# Minibinder variants against a DUF4180 domain-containing protein

Target, a DUF4180 domain-containing protein from Bacteroidota: MKIDYVNTGNTQLAVLESDTVVMATVQDAIDILMESSYAGAEAVVAFEHQFPPEFFDLRTGLAGEILQKYSTYNGRLVIVGDFSKITSRSLQDFIRESNRVGRILFLESIDDAIQRL

Starting minibinder: MEEIRRILDRLSREEVEAAWERVKKLRKALLAIRERDGPSPEIEDALELIAWIEYRLQIRYIAIRREEERRR

Backbone model:
């Protein structure tokens, strides 16, 4: 797994480069946050395919636990993907509320992340 | 559900942390039952309620952290 640091003028983003899952556990998410934070990044930008299916099944608790850790450590996580196909009502609601709070953002592109942050 | 939301929105930091830990234990227990017996509508509904509660607790935690920062 490789991290690309992208500067947006006022903010540095840690963009995860991997074709495979790298956010498999809560500890993986913490390790990535710590590394990116040490490098000065304001947010971690990951892609939908970099999370296991368990993340998008709220009943597993994985998303909630990652959100709690990022809140505890004042981190921000952006997940880039196509969320228009989601049919689960609870996941739709979670995404809407998460985007409102701003700790974990579900966005459709890195360009959206750059504009939002 | 509005009653529960109102209660969760007023918890102290200690109450949020304690509630979070108890809810995690409950989720673990329900997942173990689902593994043993297979899914059922009752278990799936309970797991979704737990996920909602966990999220409300996190929102409350963020609010507490913001208030603590403002007071410094």
């Amino acid at each position: 797994m490789k991290i690309d640091y992208v500067n947006t003028g006022n903010t540095q983003l840690a963009v995860l480069e991997s074709d495979t899952v790298v956010m498999a556990t809560v500890q993986d998410a913490i390790d990535i946050l710590m590394e990116s934070s040490y490098a000065g990044a304001e947010a971690v930008v990951a892609f939908e395919h970099q999370f296991p299916p368990e993340f998008f099944d709220l009943r597993t608790g994985l998303a909630g636990e990652i959100l709690q850790k990022y809140s505890t450590y004042n981190g921000r996580l952006v997940i880039v993907g196509d969320f228009s196909k989601i049919t689960s009502r609870s996941l739709q609601d979670f995404i809407r509320e998460s985007n409102r709070v701003g700790r974990i953002l579900f966005l459709e592109s890195i360009d959206d992340a750059i504009q939002r942050l | 559900m509005e009653e529960i939301r109102r209660i969760l929105d007023r918890l102290s930091r200690e109450e949020v942390e304690a509630a979070w830990e108890r809810v995690k234990k409950l989720r673990k227990a329900l997942l173990a039952i689902r593994e043993r017996d297979g899914p059922s509508p009752e278990i799936e509904d309970a797991l979704e309620l737990i996920a909602w509660i966990e999220y409300r607790l996190q929102i409350r935690y963020i609010a507490i952290r913001r208030e603590e920062e403002r007071r410094r």

All structures and effects on binding here were computed rather than measured, so they may be mistaken.

## E48->R and Y55->A

The first mutant made E48->R and Y55->A in binder helix 3, and it ranked worse than the starting design. Binder E48 had rested against target R59. Y55 had lain across target L67, F94 and E97 while hydrogen bonding to the backbone of E97 and S98.

The mutant could not be placed reliably on the target, so its contacts were unknown. Putting an arginine beside target R59 and removing a large ring were both plausible costs. The starting design remained the running best.

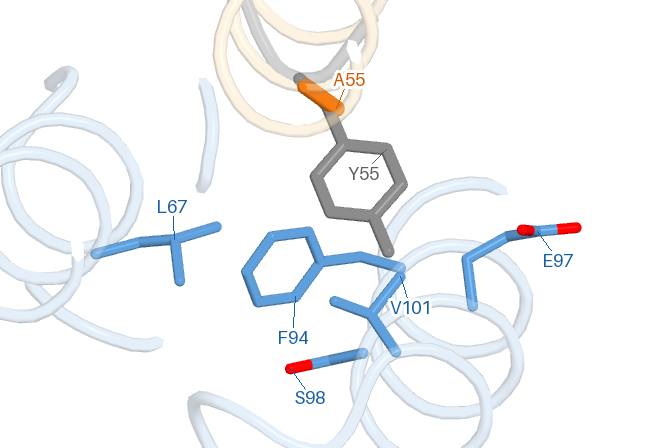
Y55->A laid onto the earlier design's pose near target L67, F94 and E97, with the old side chain gray, the new one orange and target residues blue. Dashes in these pictures mark polar contacts in a single prediction; the description keeps to bonds found in a majority of the models.

## Y55->N, Q58->A and R65->T

With Y55->N, Q58->A and R65->T in helix 3, the binder ranked about level with the running best, and the swaps were not kept. N55 retained only target F94 from the tyrosine's partners. Binder Q58 had met target L67 and Q68, whereas A58 just grazed F94. R65 had hydrogen bonded to target N74 and the backbone of S71 and T72; T65 leaned on S71 and bonded to R103.

Elsewhere, binder K24 gained a hydrogen bond to target Q68, and binder I59 reached target F94. Such gains may have offset what the smaller side chains gave up.

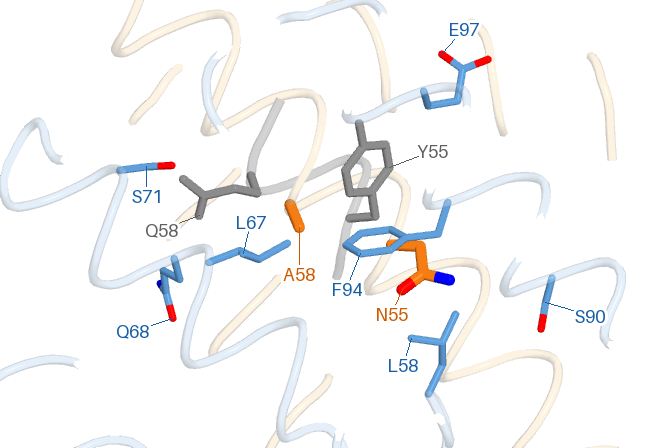
Y55->N and Q58->A near target L67, Q68, F94 and E97.

## W20->Q and Y55->L

Pairing W20->Q in helix 2 with Y55->L left the ranking essentially unchanged. Binder W20 had covered target G64 and Q68, but glutamine found no lasting partner. L55 traded the tyrosine's backbone hydrogen bonds for a purely nonpolar fit against target L58 and F94. Binder R56 gained a salt bridge to target E97, while binder R27 lost its bond to the backbone of target T60. Gains and losses apparently balanced, and the starting design stayed in place.

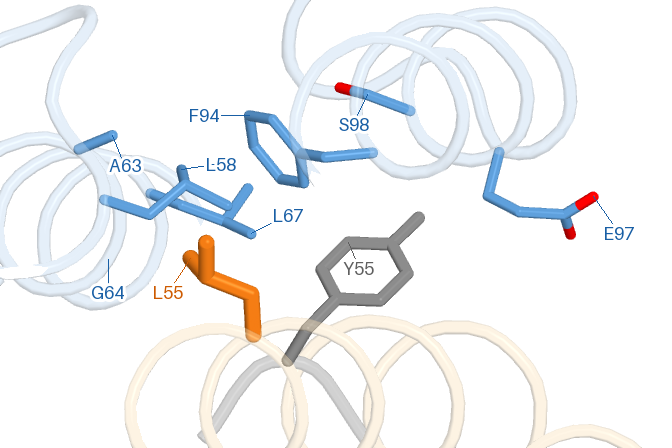
Y55->L among target L58, L67, F94 and E97.

## A51->W, Y61->N and R65->Y

The helix 3 swaps A51->W, Y61->N and R65->Y were together expected to hurt, and were dropped. Binder A51 had sat against target L58, Y61 against target S71, and R65 had bonded to target S71, T72 and N74. No dependable bound arrangement emerged. Tryptophan may have been too bulky for the alanine's space, though disturbing the contacts around target S71 could also have been responsible.

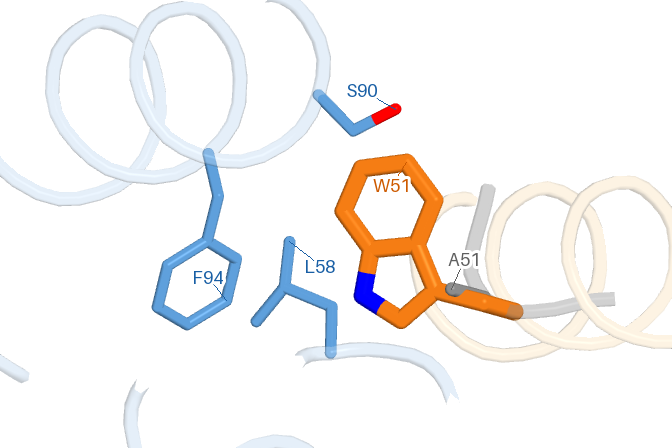
A51->W beside target L58, S90 and F94.

## Y55->L and I59->L

A mutant with Y55->L and I59->L in helix 3 ranked better. L55 again settled against target L58 and F94. One helical turn along, I59 had touched target V101, and L59 now lay against target F94, E97 and S98. Binder E48 left target R59 and hydrogen bonded to target S88, and binder R66 bonded to the backbone of target V101.

The two leucines probably formed a well-matched nonpolar surface around target F94. Y55->L had been neutral alongside W20->Q, but neither leucine was tested alone, so the credit went to the pair. This mutant became the running best.

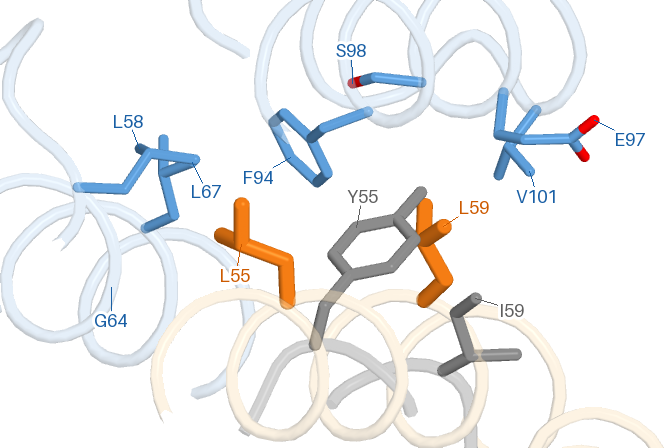
Y55->L and I59->L with target L58, F94, E97, S98 and V101.

## D9->Y and I62->V

Adding D9->Y in helix 1 and I62->V in helix 3 was expected to help, and both were carried forward into the running best. Neither aspartate nor tyrosine at binder position 9 held a stable contact with the target. Valine, one carbon smaller than isoleucine, touched the same target residues, V101 and R103. The contacts did not explain the gain.

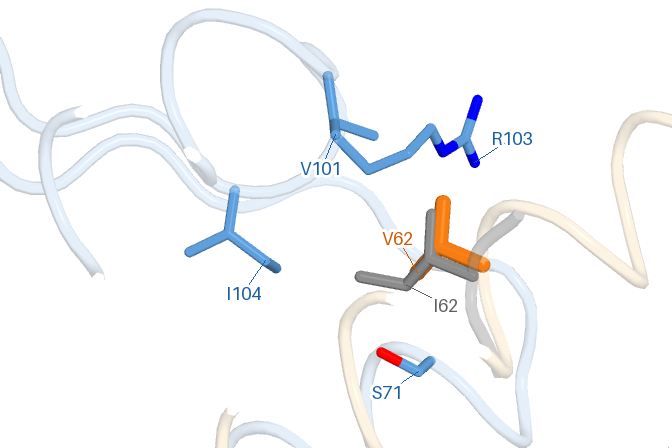
I62->V next to target V101, R103 and I104.

## E54->N and Q58->K

E54->N with Q58->K, both in helix 3, ranked far worse than the running best. Binder E54 had lain over target G64, and Q58 had fitted against target L67 and F94 with a hydrogen bond to S71. The mutant's position on the target was too uncertain to read contacts from. Lysine may have brought a charge into partly nonpolar surroundings, and the shorter asparagine may have fallen short of target G64. Neither swap was kept.

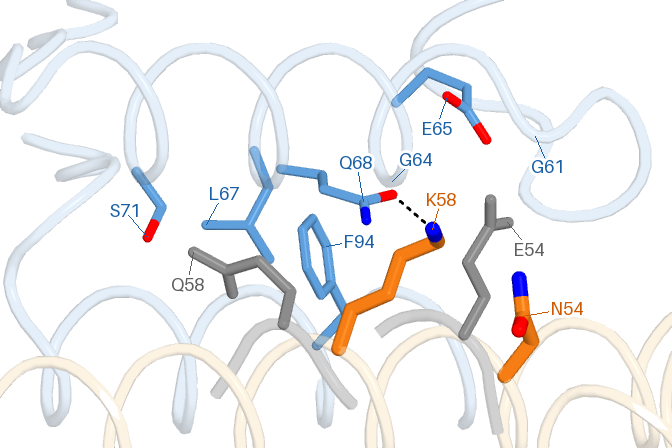
Q58->K and E54->N near target G64, L67, S71 and F94.

## L31->K, E54->Q and A63->E

This mutant combined L31->K in helix 2 with E54->Q and A63->E in helix 3, and it ranked far better. Binder L31 had only brushed target R59 and T60, whereas K31 lay along T60 and hydrogen bonded to its backbone. Q54 stayed over target G64 and added hydrogen bonds to target E65 and Q68. Binder A63 had had no regular partner, but E63 formed a salt bridge with target R100.

Glutamine has glutamate's reach without its charge and can donate hydrogen bonds, which likely suited a position beside acidic target E65. Each swap added a polar interaction, however, and their shares could not be separated. All three entered the running best.

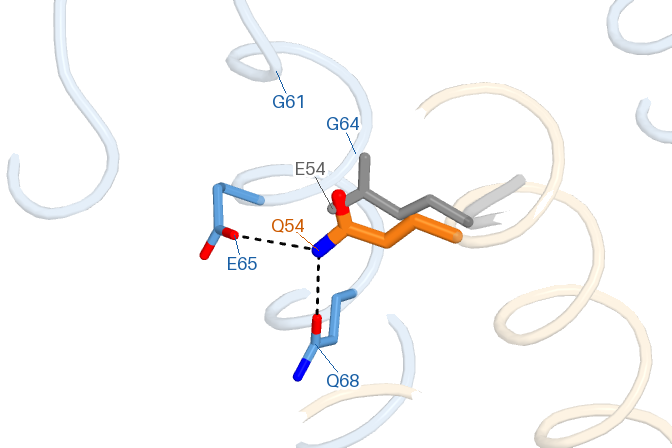
E54->Q with target G61, G64, E65 and Q68.

## E48->D and Q58->F

Together, E48->D and Q58->F in helix 3 were expected to hurt greatly, and were discarded. Binder E48 had touched target L58 and S90 and bonded to S88; the shorter D48 bonded only to S90. F58 spread across target L67, Q68, S71, F94 and I104, but could not make the glutamine's hydrogen bond to S71.

Binder R27 also lost its salt bridge to target E65, and binder W20 shifted from target T72 to G64. The ring may have nudged the binder out of register, so that broader packing came at the expense of polar contacts.

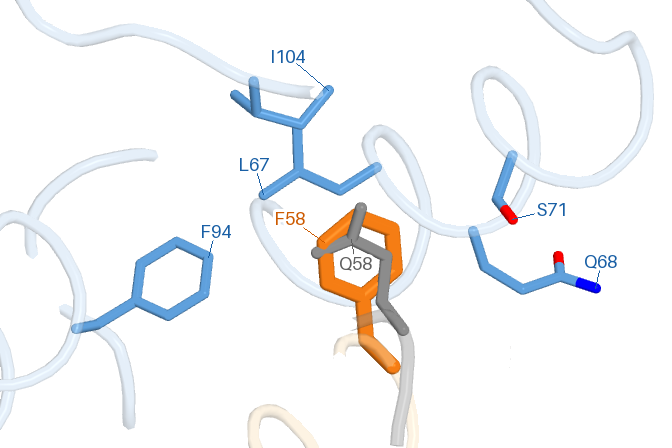
Q58->F among target L67, Q68, S71, F94 and I104.

## M1->E and R65->Y

Swapping M1->E at the binder's N-terminus and R65->Y in helix 3 gave a mutant that ranked far worse. M1 had touched target S90, and glutamate made no persistent contact. Y65 packed against and bonded to target N74, but lacked the arginine's hydrogen bonds to the backbone of target S71 and T72. Arginine's several donors suit the exposed carbonyls at a helix end, so that loss was a plausible cause, although M1->E may have contributed. The running best was unchanged.

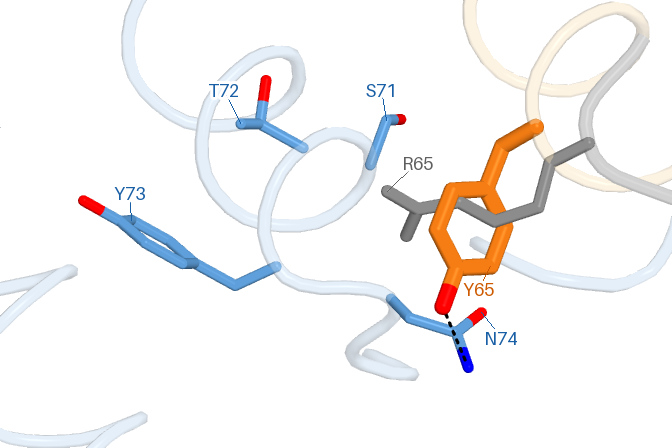
R65->Y beside target S71, T72, Y73 and N74.

## E15->Q, E48->D and Q58->F

E15->Q in helix 2, combined with E48->D and Q58->F, ranked far worse than the running best and was set aside. Binder position 15 had no stable target contact before or after. D48 again lost target S88, F58 lost the hydrogen bond to target S71, and the bridge from binder R27 to target E65 disappeared. Removing a charge outside the interface evidently did little for this pair.

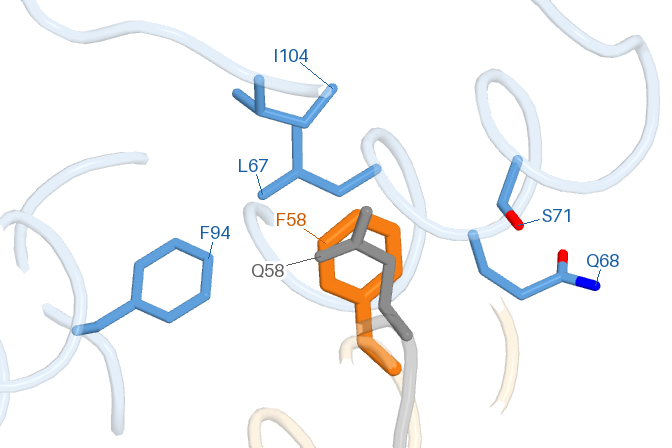
Q58->F with target L67, Q68, S71, F94 and I104 around it.

## E48->D, Q58->F and R65->K

When E48->D and Q58->F came with R65->K, the mutant ranked worse and was not adopted. Lysine preserved the arginine's hydrogen bonds to the backbone of target S71 and T72 and bonded to N74, as a long, positively charged donor might. Binder D48 and F58 behaved as before. The drop was smaller than for the pair alone, for no reason that was clear from the contacts.

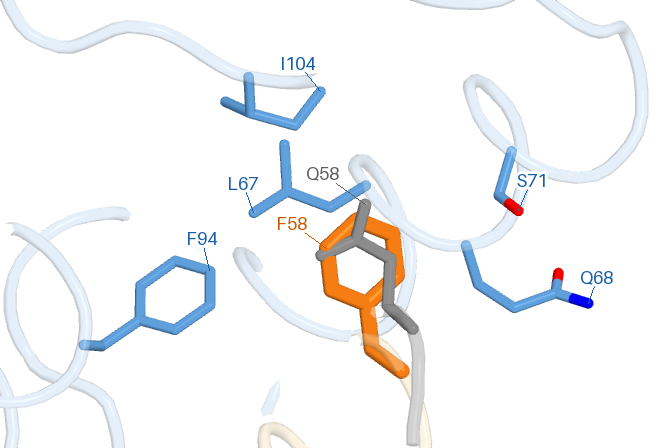
Q58->F shown against target L67, S71 and F94.

## Q58->F and R65->K

Q58->F and R65->K, with binder E48 left intact, were expected to hurt badly. K65 still held the backbone of target S71 and T72, while F58 again exchanged the hydrogen bond to S71 for wider packing. Binder R27 once more parted from target E65. The decline therefore did not require E48->D, which cast suspicion on the phenylalanine without isolating it. The running best stood.

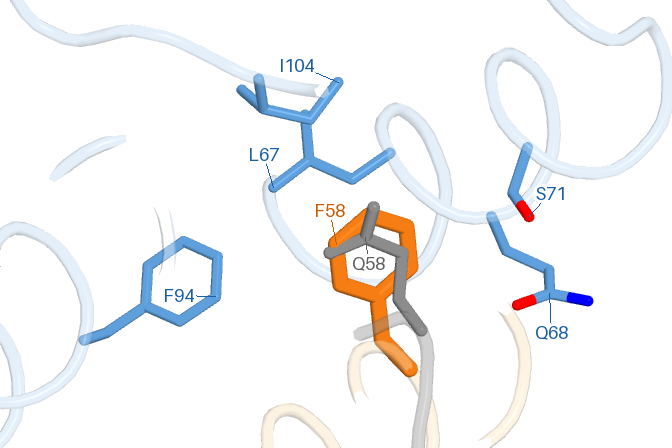
Q58->F near target Q68, S71, F94 and I104.

## R5->K, W20->Y and R66->I

One swap in each helix, R5->K, W20->Y and R66->I, produced a far worse ranking, and none was retained. Binder W20 had rested on target Q68 and T72, but the smaller tyrosine hardly reached Q68. R66 had bonded to the backbone of target V101; isoleucine, with no side-chain donor, only skimmed V101 and R103.

Unlike R5, binder K5 engaged the target, bridging to D93 but also approaching positively charged R96. Binder R27 lost target G61 and E65 as well. The combined losses probably outweighed the new salt bridge.

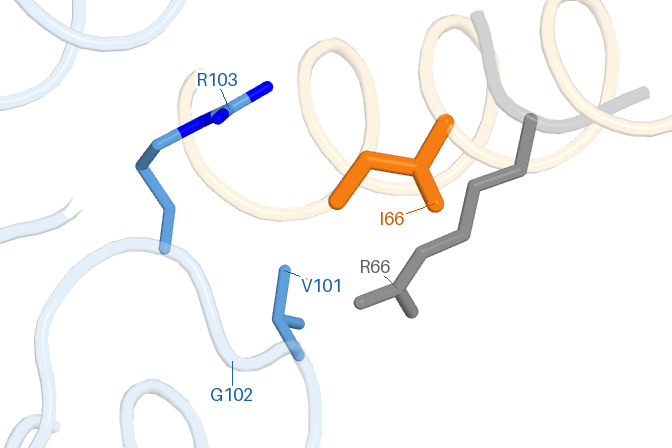
R66->I by target V101, G102 and R103.

## E44->D and E48->D

The mutant carrying E44->D and E48->D in helix 3 ranked far worse. D44 kept the salt bridge to target R59 but no longer lay against it. D48 bonded to target S90 and gave up target S88 and L58. Both charges were preserved and each side chain was just one methylene shorter, which suggested that reach mattered at one or both positions. The running best kept its glutamates.

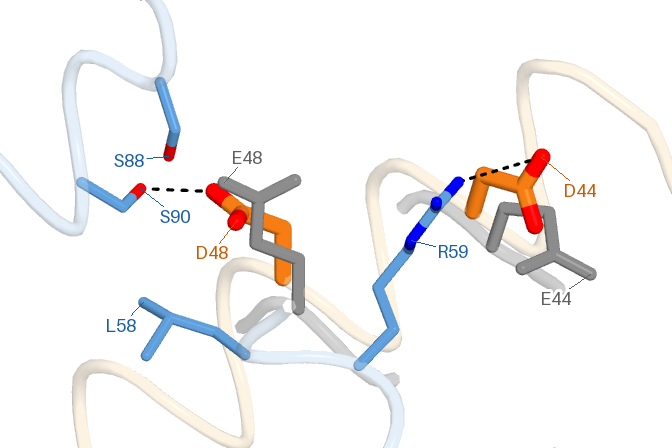
E48->D and E44->D with target L58, R59, S88 and S90.

## R5->K and R27->M

R5->K in helix 1 plus R27->M in helix 2 ranked worse and was not carried forward. K5 again sat between attraction to target D93 and repulsion from target R96. Binder R27 had covered target G61 and paired with target E65, whereas uncharged methionine made only glancing contact with target R59, T60 and G61. Binder Q54 also lost its bond to target Q68. A weakened polar network around target E65 was a likely explanation, though R5->K could not be excluded.

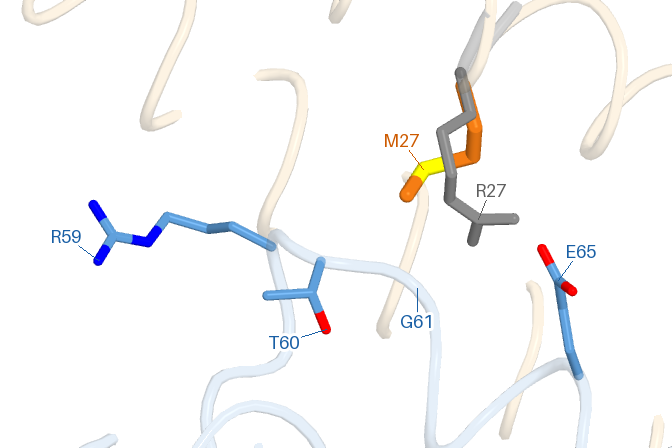
R27->M near target R59, T60, G61 and E65.

## E44->D and Q58->F

Combining E44->D with Q58->F was expected to hurt severely, leaving the running best as it was. This time D44 lost the salt bridge and scarcely met target R59. F58 made its broad contacts without the hydrogen bond to target S71, and binder Q54 came away from target G64. Either swap could have been at fault, since every mutant containing one of them had ranked worse.

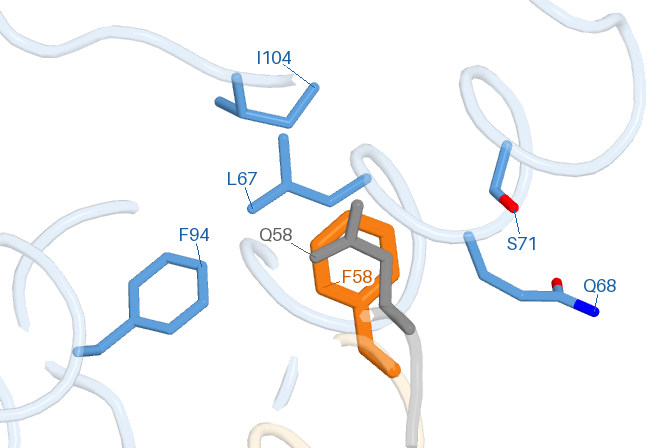
Q58->F alongside target L67, Q68, S71 and I104.

## R27->E, L55->M and Q58->N

With R27->E in helix 2 and L55->M and Q58->N in helix 3, the binder ranked far worse, and the swaps were rejected. R27 had bridged to target E65, L55 had nestled among target A63, G64, L67 and F94, and Q58 had bonded to target S71. No trustworthy complex was obtained for the mutant. The charge reversal may have repelled target E65, while methionine's different shape and asparagine's shorter reach may have loosened the fit.

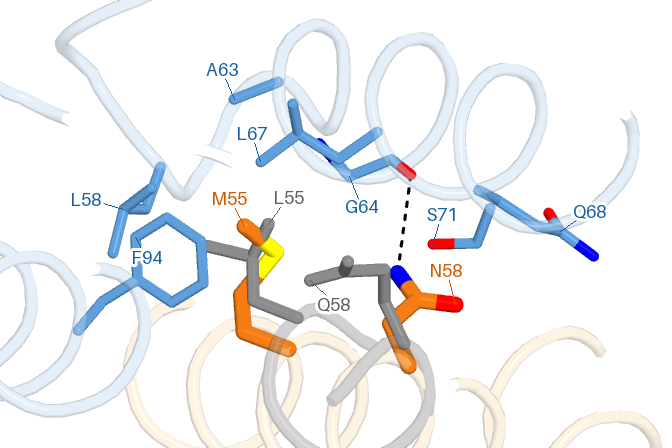
L55->M and Q58->N among target A63, G64, L67, S71 and F94.

## The final design and what the predictions favored

The best design overall carried D9->Y, L31->K, E54->Q, Y55->L, I59->L, I62->V and A63->E. It ranked far better than the start, and its interface was predicted with confidence.

Final sequence: MEEIRRILYRLSREEVEAAWERVKKLRKALKAIRERDGPSPEIEDALELIAWIQLRLQLRYVEIRREEERRR

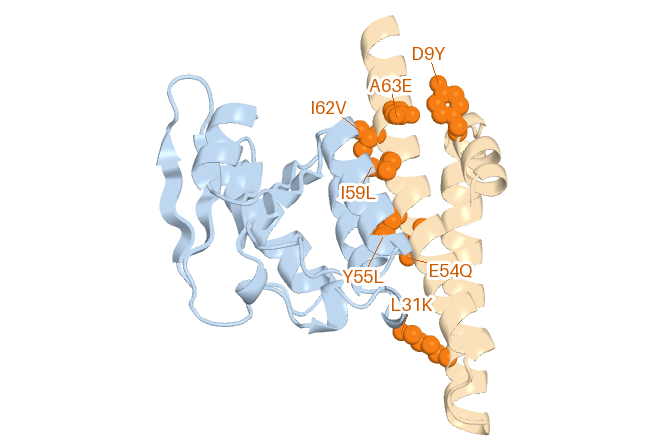
The whole final complex, with the target pale blue, the binder pale orange and side chains that differ from the start as orange spheres.

The predictions favored a nonpolar center on binder helix 3, with leucines at 55 and 59 covering target L67, F94 and V101. Compact binder A51 and V62 flanked them, and binder W52 and R56 engaged target D93.

Around this center, they favored polar side chains with enough reach and a matching charge. On helix 3, that meant glutamates at 44, 48 and 63 for target R59, S88 and R100 respectively, glutamine at 54 for target E65 and Q68, and glutamine at 58 for target S71. Long, basic donors at binder 31, 65 and 66 bonded to the target backbone. On helix 2, R27 paired with target E65, and the large ring of W20 covered target Q68 and T72.

Because swaps always came in groups, single-position preferences remained inferences. The predictions disfavored mutants that shortened binder E44 or E48, removed the positive charge at 27, enlarged A51 to tryptophan, or put tyrosine at 65 or isoleucine at 66. At binder position 58, alanine was tolerated in one early combination, but mutants with lysine or asparagine ranked far worse, and phenylalanine was repeatedly disfavored even though it touched more of the target.